A nanobody against a Herbaspirillum Cro/CI family transcription regulator

The starting design is a nanobody that sits on a largely helical surface of a Cro/CI family transcription regulator from Herbaspirillum. All structures and outcomes here come from computational prediction, with nothing measured in an experiment.

Target sequence, possibly one domain of the protein: MSSHSKHRMLDENIAQGGTPIHSEQGMSPCRASLGQRLKSVRLQLGISQRQFAIALGTAPNHIYQIERGRSMPGAKLLRGMRERFGIDINWLLSGDADYVATTLLERELEKLARQFRHANRSARAMLLKTASFTASASL

Starting nanobody: EVKLVESGGGLVQPGGSLRLSCAASGSSVRLVDMGWYRQTPGKQRDLVADINTEGLTYYGDSVKGRFTISRDNTKNTVYLQMNSLKPEDTAVYYCYGETESNIKYWGQGTQVTVSS

Predicted starting complex, target first:
Amino acid sequence: MSSHSKHRMLDENIAQGGTPIHSEQGMSPCRASLGQRLKSVRLQLGISQRQFAIALGTAPNHIYQIERGRSMPGAKLLRGMRERFGIDINWLLSGDADYVATTLLERELEKLARQFRHANRSARAMLLKTASFTASASL
Amino acid sequence: EVKLVESGGGLVQPGGSLRLSCAASGSSVRLVDMGWYRQTPGKQRDLVADINTEGLTYYGDSVKGRFTISRDNTKNTVYLQMNSLKPEDTAVYYCYGETESNIKYWGQGTQVTVSS
Repeated sequence: MSSHSKHRMLDENIAQGGTPIHSEQGMSPCRASLGQRLKSVRLQLGISQRQFAIALGTAPNHIYQIERGRSMPGAKLLRGMRERFGIDINWLLSGDADYVATTLLERELEKLARQFRHANRSARAMLLKTASFTASASL
Repeated sequence: EVKLVESGGGLVQPGGSLRLSCAASGSSVRLVDMGWYRQTPGKQRDLVADINTEGLTYYGDSVKGRFTISRDNTKNTVYLQMNSLKPEDTAVYYCYGETESNIKYWGQGTQVTVSS
């Protein structure tokens, strides 16, 4: 039950006569919108939207609009959320609890692929044998 | 159970004003966001305005500068002052309220008609 234009997702949950969300639920935190995730973190921090805005150097209504899904935080605001409050920005943007681990793995794979592409044939064979051995030994 | 009751709709000439009220009854449920949507036949409900318990507000682009939302937290009542009304503002206006856990409640709607 996803994806729509211009705030449609919020409006479709309430105002649309189409597919009702009931559902439920499901309710995984990773499927919550960015605004709902930010609200949850702010409430866990125990601060008001005004206090949060002051700490981030932005207007309280800007925080309200983000939490209601009517605006997206810019890069400066996201950096402030990370630096001032330790908010996991990758999780905030994606909702996927495994996003950071996947990204780190992808970085490691990209680095390995770059090194493999620059290796000669003998070195590539060695890398493949080493990977096979270490993967088997981990089991 | 929460019940939302709207009042103040009616017929008004272009350029006129109306004030809508919506009272929430059922004191066991705290509504953190309250506001107004409007709907014309055959179309989706559009957000007009909302307000939270801290007094922070949001207005749809077509009403900004003309409409003012306010609330009385002690009465669980939200108000919409509508000024400089246009024929395009003609719609059924629905009060809504939302709990901290995002459960939404709707009123029955009140008709606003702007016509010369």

Numbering is sequential along each chain and follows no antibody scheme. In CDR2, binder N52, E54 and L56 meet target Q49, R50, P60 and Y64, while T57 reaches target N61 and Y58 rests on target Q65 and R70. Binder D33 (CDR1), D50 (CDR2) and E98 (CDR3) form salt bridges with target R68. Replacements are all in the binder, and each mutant is compared with the parent sequence, the best design so far.

(1) D33W/L56F/E98K is predicted to diminish binding. Both D33 and E98 pair with target R68, and L56 lies against target Q49, P60 and Y64. The mutant has no reliable placement, plausibly because it removes two acids and puts a positive charge near the arginine.

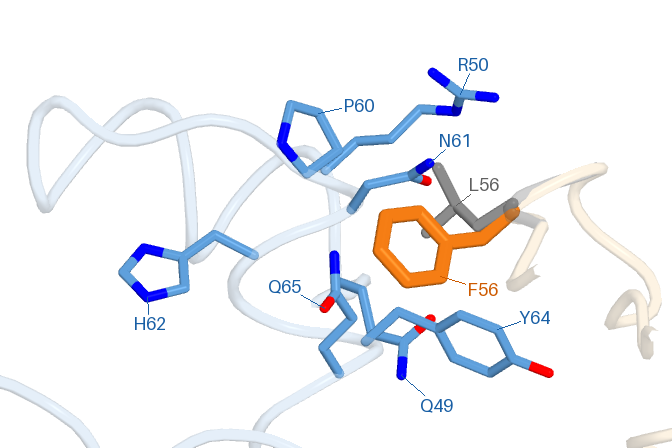
L56F near target Q49, P60 and Y64, laid onto the parent's pose, with the old side chain gray, the new one orange and target residues blue. Dashes in these pictures mark polar contacts in a single prediction; the description keeps to bonds found in a majority of the models.

(2) With V29I/Y58N/N102D, predicted binding is weaker and the pose is uncertain. Binder V29 has no consistent contact, and N102 only grazes target Q36 and K39. Asparagine offers less surface than the Y58 ring for covering target Q65 and R70, a possible cause.

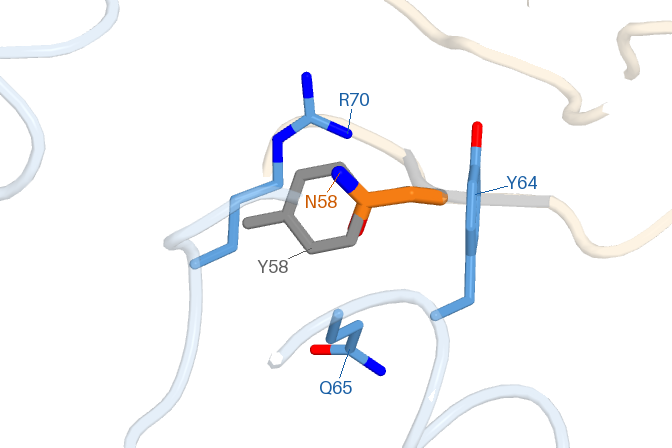
Y58N near target Y64, Q65 and R70, laid onto the parent's pose.

(3) D33R/T57Q/Y96F weakens predicted binding. Binder T57 bonds to target N61 through its backbone, and Y96 in CDR3 hardly reaches target R68. Reversing the charge of D33 beside that arginine is the likeliest reason that no dependable pose emerges.

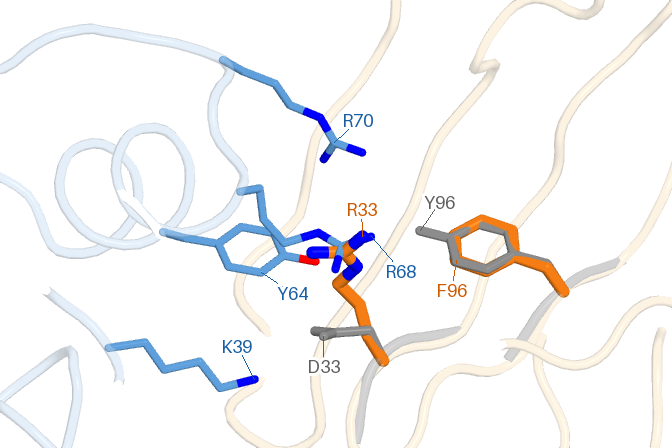
D33R/Y96F near target K39, Y64, R68 and R70, laid onto the parent's pose.

(4) V32I/Y58D/K104A is also predicted to diminish binding, leaving the pose unresolved. Binder V32 skims target K39, and K104 makes no lasting contact. Aspartate at 58 might be expected to attract target R70, but losing the ring's packing may matter more.

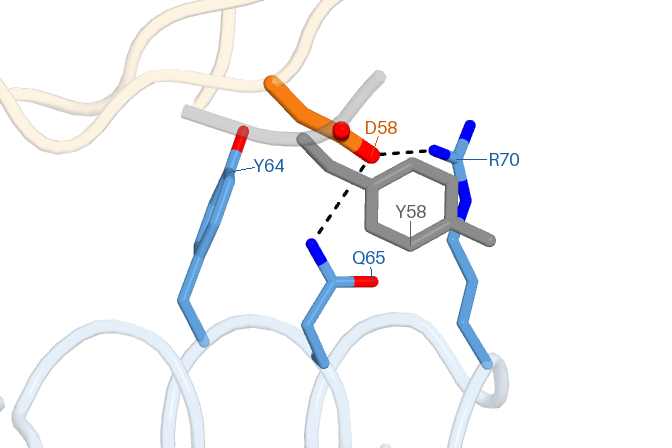
Y58D near target Y64, Q65 and R70.

(5) For L56R/T57Y/K104W, predicted binding is weaker. A charged arginine replaces the leucine lying on target P60 and Y64, and a bulky ring arrives beside target N61. Either could disturb CDR2, but the placement is too uncertain to tell.

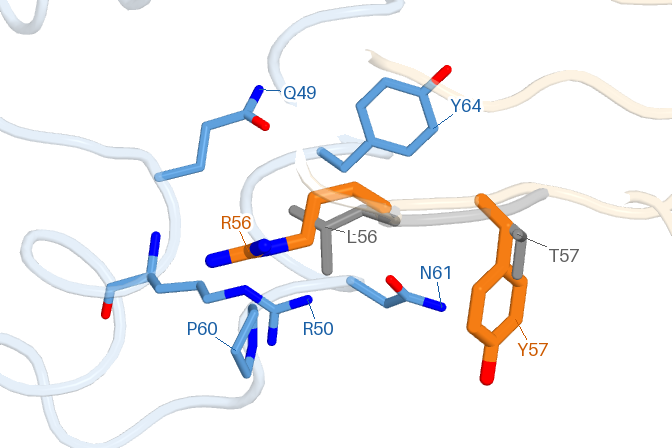
L56R/T57Y near target Q49, P60, N61 and Y64, laid onto the parent's pose.

(6) L56D/E98D lowers predicted binding and yields no trustworthy pose. Aspartate probably suits the proline and tyrosine rings facing binder position 56 poorly. The shorter acid at 98 may also struggle to reach target R68.

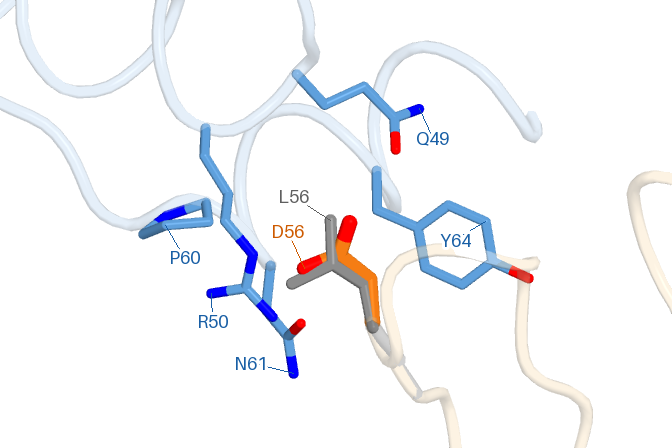
L56D near target Q49, P60 and Y64, laid onto the parent's pose.

(7) D33Q/N52Y/E54H is predicted to diminish binding. In the parent sequence, D33 pairs with target R68, N52 hydrogen-bonds to target Q49, and E54 bonds to the backbone of target Q49 and R50. Altering these polar anchors together may explain why the mutant finds no clear position.

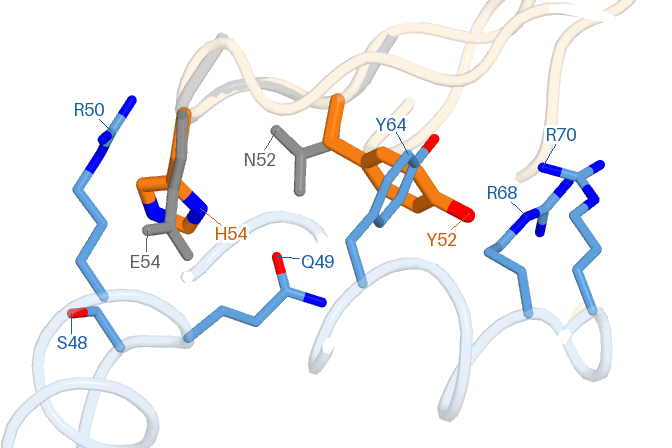
N52Y/E54H near target Q49, R50 and Y64, laid onto the parent's pose.

(8) L56Y/Y58R/S101K is predicted to boost binding and becomes the parent sequence. Binder Y56 keeps target P60 and Y64, exchanging Q49 for N61. Binder R58 still lies on target Q65 and R70 despite the nearby like charge, and K101, like the serine before it, has no stable contact. The pose shifts: binder D33 trades packing on target R68 for Y64, D33 and Y96 gain bonds to target R70, and D50 leaves target Y64. The gain may come from this rearrangement and cannot be assigned to one replacement.

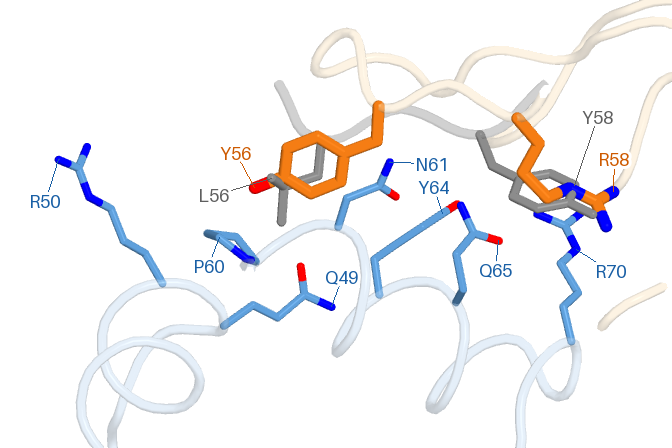
L56Y/Y58R near target P60, N61, Y64, Q65 and R70.

(9) With D50E/Y56L/R58L, predicted binding is stronger, and this mutant is carried forward in a different pose. Binder E50 pairs with target R68, whereas D50 paired with R70. The restored L56 again covers target Q49, P60 and Y64, and L58 lies against target Y64, Q65 and R68. Removing the like charge near target R70 and placing leucines against target Y64 may both help.

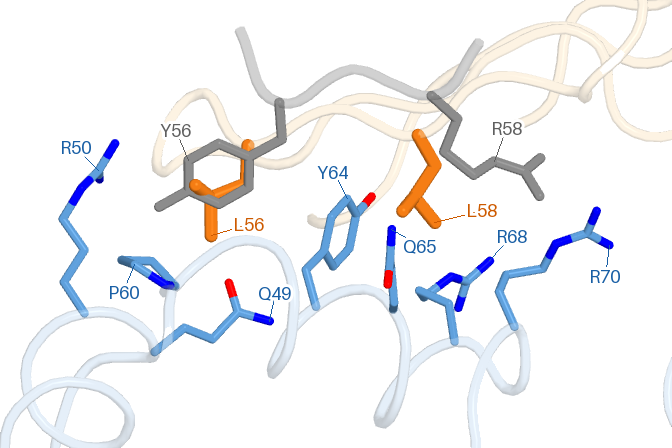
Y56L/R58L near target Q49, P60, Y64, Q65 and R68.

(10) D33L/Y96L is predicted to diminish binding sharply. In the parent sequence, D33 now bridges target K39 and R68 and hydrogen-bonds to target Y64, while Y96 hydrogen-bonds to R68. Binder L33 offers only packing on target Y64 and R68, and L96 loses steady contact. The pose shifts and E50 gains a bond to target Y64, which apparently cannot replace the lost polar interactions.

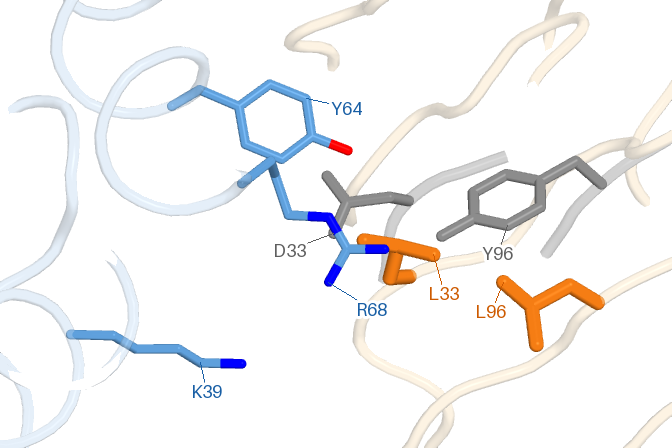
D33L/Y96L near target K39, Y64 and R68.

(11) Predicted binding is much weaker for E50R/N52E/Y96M, which has no credible pose. Arginine replaces an acid paired with target R68, methionine cannot reproduce the Y96 hydrogen bond to it, and a new charge arrives beside target Q49 and Y64. Repulsion from target R68 is a reasonable suspect.

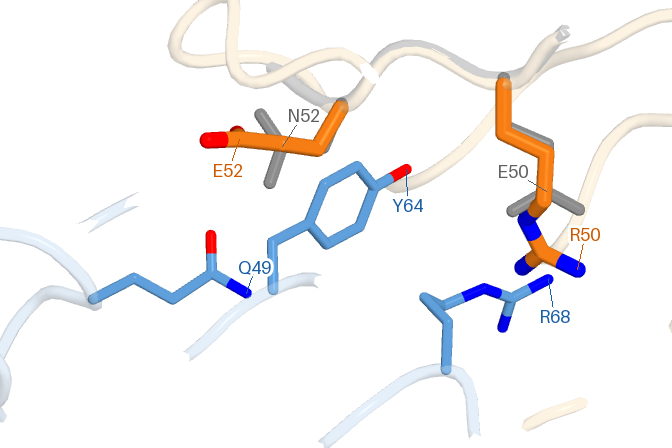
E50R/N52E near target Q49, Y64 and R68, laid onto the parent's pose.

(12) N52S/Y96L is predicted to boost binding greatly and becomes the parent sequence. Binder S52 retains the hydrogen bond to target Q49 and the packing on target Y64, and adds a backbone bond to Y64. As the pose shifts, binder I51 also bonds to target Y64 through its backbone, and E54 gains contacts with target S48 and the R50 backbone. The smaller serine may let CDR2 settle closer. Binder L96 only brushes target R68, so the Y96 hydrogen bond appears dispensable, which points to D33L as the likelier liability in mutant 10.

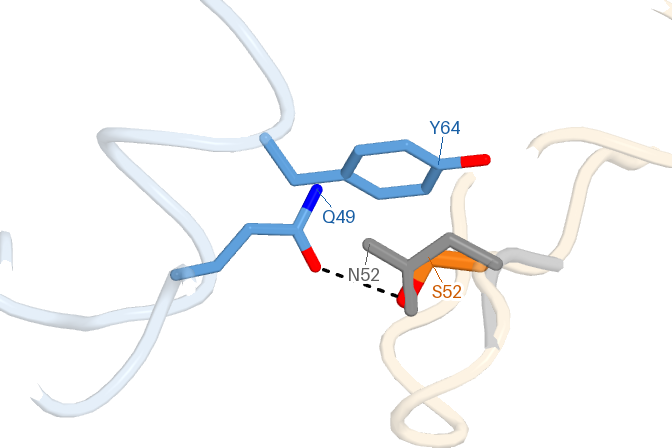
N52S near target Q49 and Y64, with the old binder laid onto the new pose.

(13) D33G/L58F/L96Y makes predicted binding far weaker. The nanobody adopts a different pose: F58 lies on target Q51, I54 and A55 instead of Y64, Q65 and R68, while Y96 bonds to target R50 and G33 merely skims target S48 and Q51. Losing the D33 salt bridges may release the binder from its earlier site.

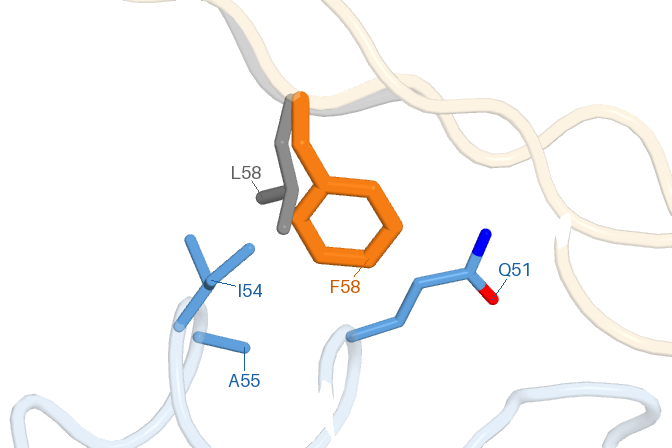
L58F near target Q51, I54 and A55, with the old binder laid onto the new pose.

(14) D33Y/E54Y/L56E is predicted to diminish binding greatly, and its placement is unreliable. The tyrosines remove the acids paired with target K39, R68 and R50, while glutamate puts charge against target P60 and Y64. Any of these could account for the loss.

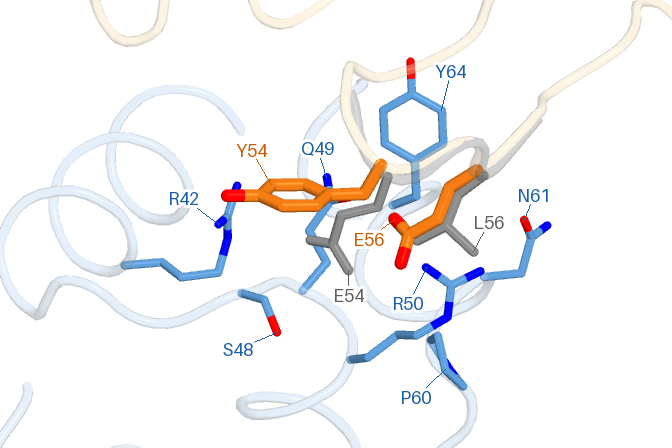
E54Y/L56E near target Q49, R50, P60 and Y64, laid onto the parent's pose.

(15) With D33Q/L56Y/N102D, predicted binding is much weaker. Binder Q33 touches target Y64 and R68 without salt bridges. Binder D102 scarcely reaches target K39, whereas N102 bonded to target Q36, K39 and S40. Binder Y56 keeps the leucine's contacts and adds target N61. In the shifted pose, I51 and S52 lose their hydrogen bonds, and new contacts from E50 to target Y64 and L58 to target R70 seem insufficient compensation.

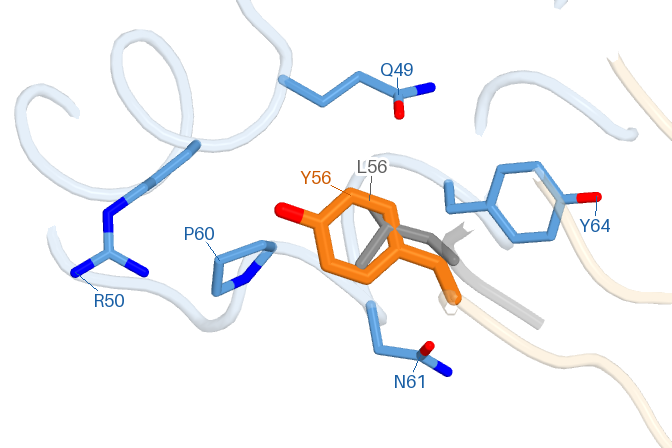
L56Y near target Q49, P60, N61 and Y64.

(16) D33Y/E54G/T57I is predicted to diminish binding steeply, with no convincing pose. The acids facing target K39, R68 and R50 are again removed. That probably matters more than T57I, since the bond from position 57 to target N61 uses the binder backbone.

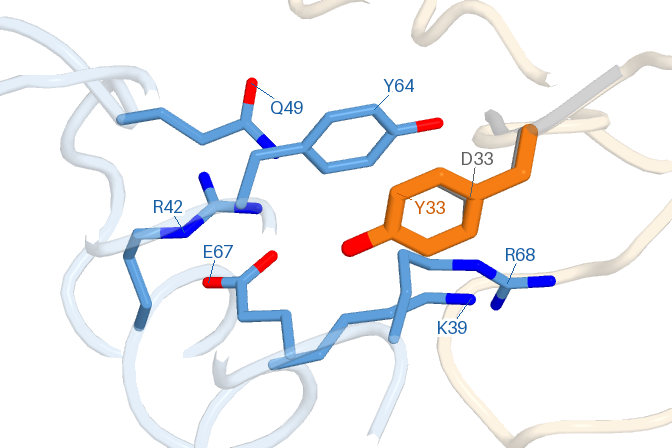
D33Y near target K39, Y64 and R68, laid onto the parent's pose.

(17) For L56Q/T57I/K104S, predicted binding is far weaker and the pose is undetermined. Binder K104 only grazes target E24. Polar glutamine may fit target P60 and Y64 less well than leucine, although isoleucine at 57 could also unsettle the backbone bond to target N61.

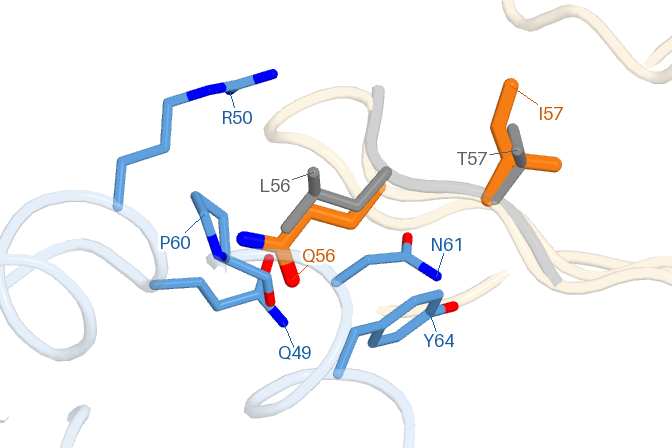
L56Q/T57I near target Q49, P60, N61 and Y64, laid onto the parent's pose.

The best design overall is mutant 12, which carries D50E/N52S/Y58L/Y96L/S101K relative to the start. Its interface is modelled with confidence, and its predicted binding is far stronger than that of the starting design.

Final nanobody: EVKLVESGGGLVQPGGSLRLSCAASGSSVRLVDMGWYRQTPGKQRDLVAEISTEGLTLYGDSVKGRFTISRDNTKNTVYLQMNSLKPEDTAVYYCLGETEKNIKYWGQGTQVTVSS

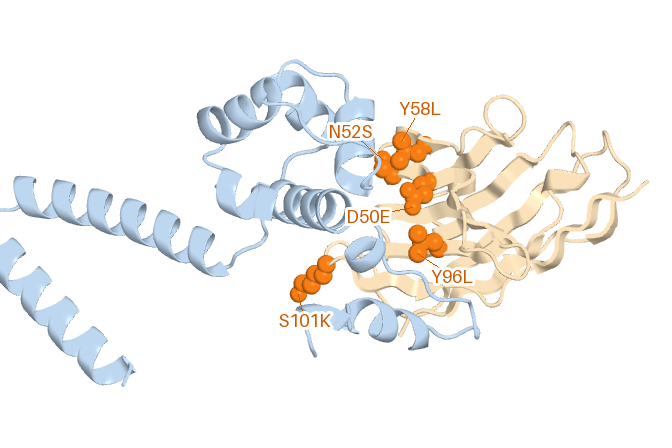
The whole final complex, with the target pale blue, the binder pale orange and side chains that differ from the start as orange spheres.

Because replacements always come in groups, preferences at single positions are inferences. The predictions favor acids facing the target's basic residues: binder D33 and E98 at K39 and R68, E50 at R68, and E54 at R50. Around target Y64, they favor a small serine at binder position 52 and leucines at 56 and 58, with tyrosine at 56 giving mixed results. Binder T57 at target N61 and N102 at target Q36, K39 and S40 supply further hydrogen bonds, while positions 96 and 101 make little or no contact. The predictions argue against removing or reversing the interface acids, especially D33, and against charged residues or glutamine at 56, short polar residues at 58, and replacing T57.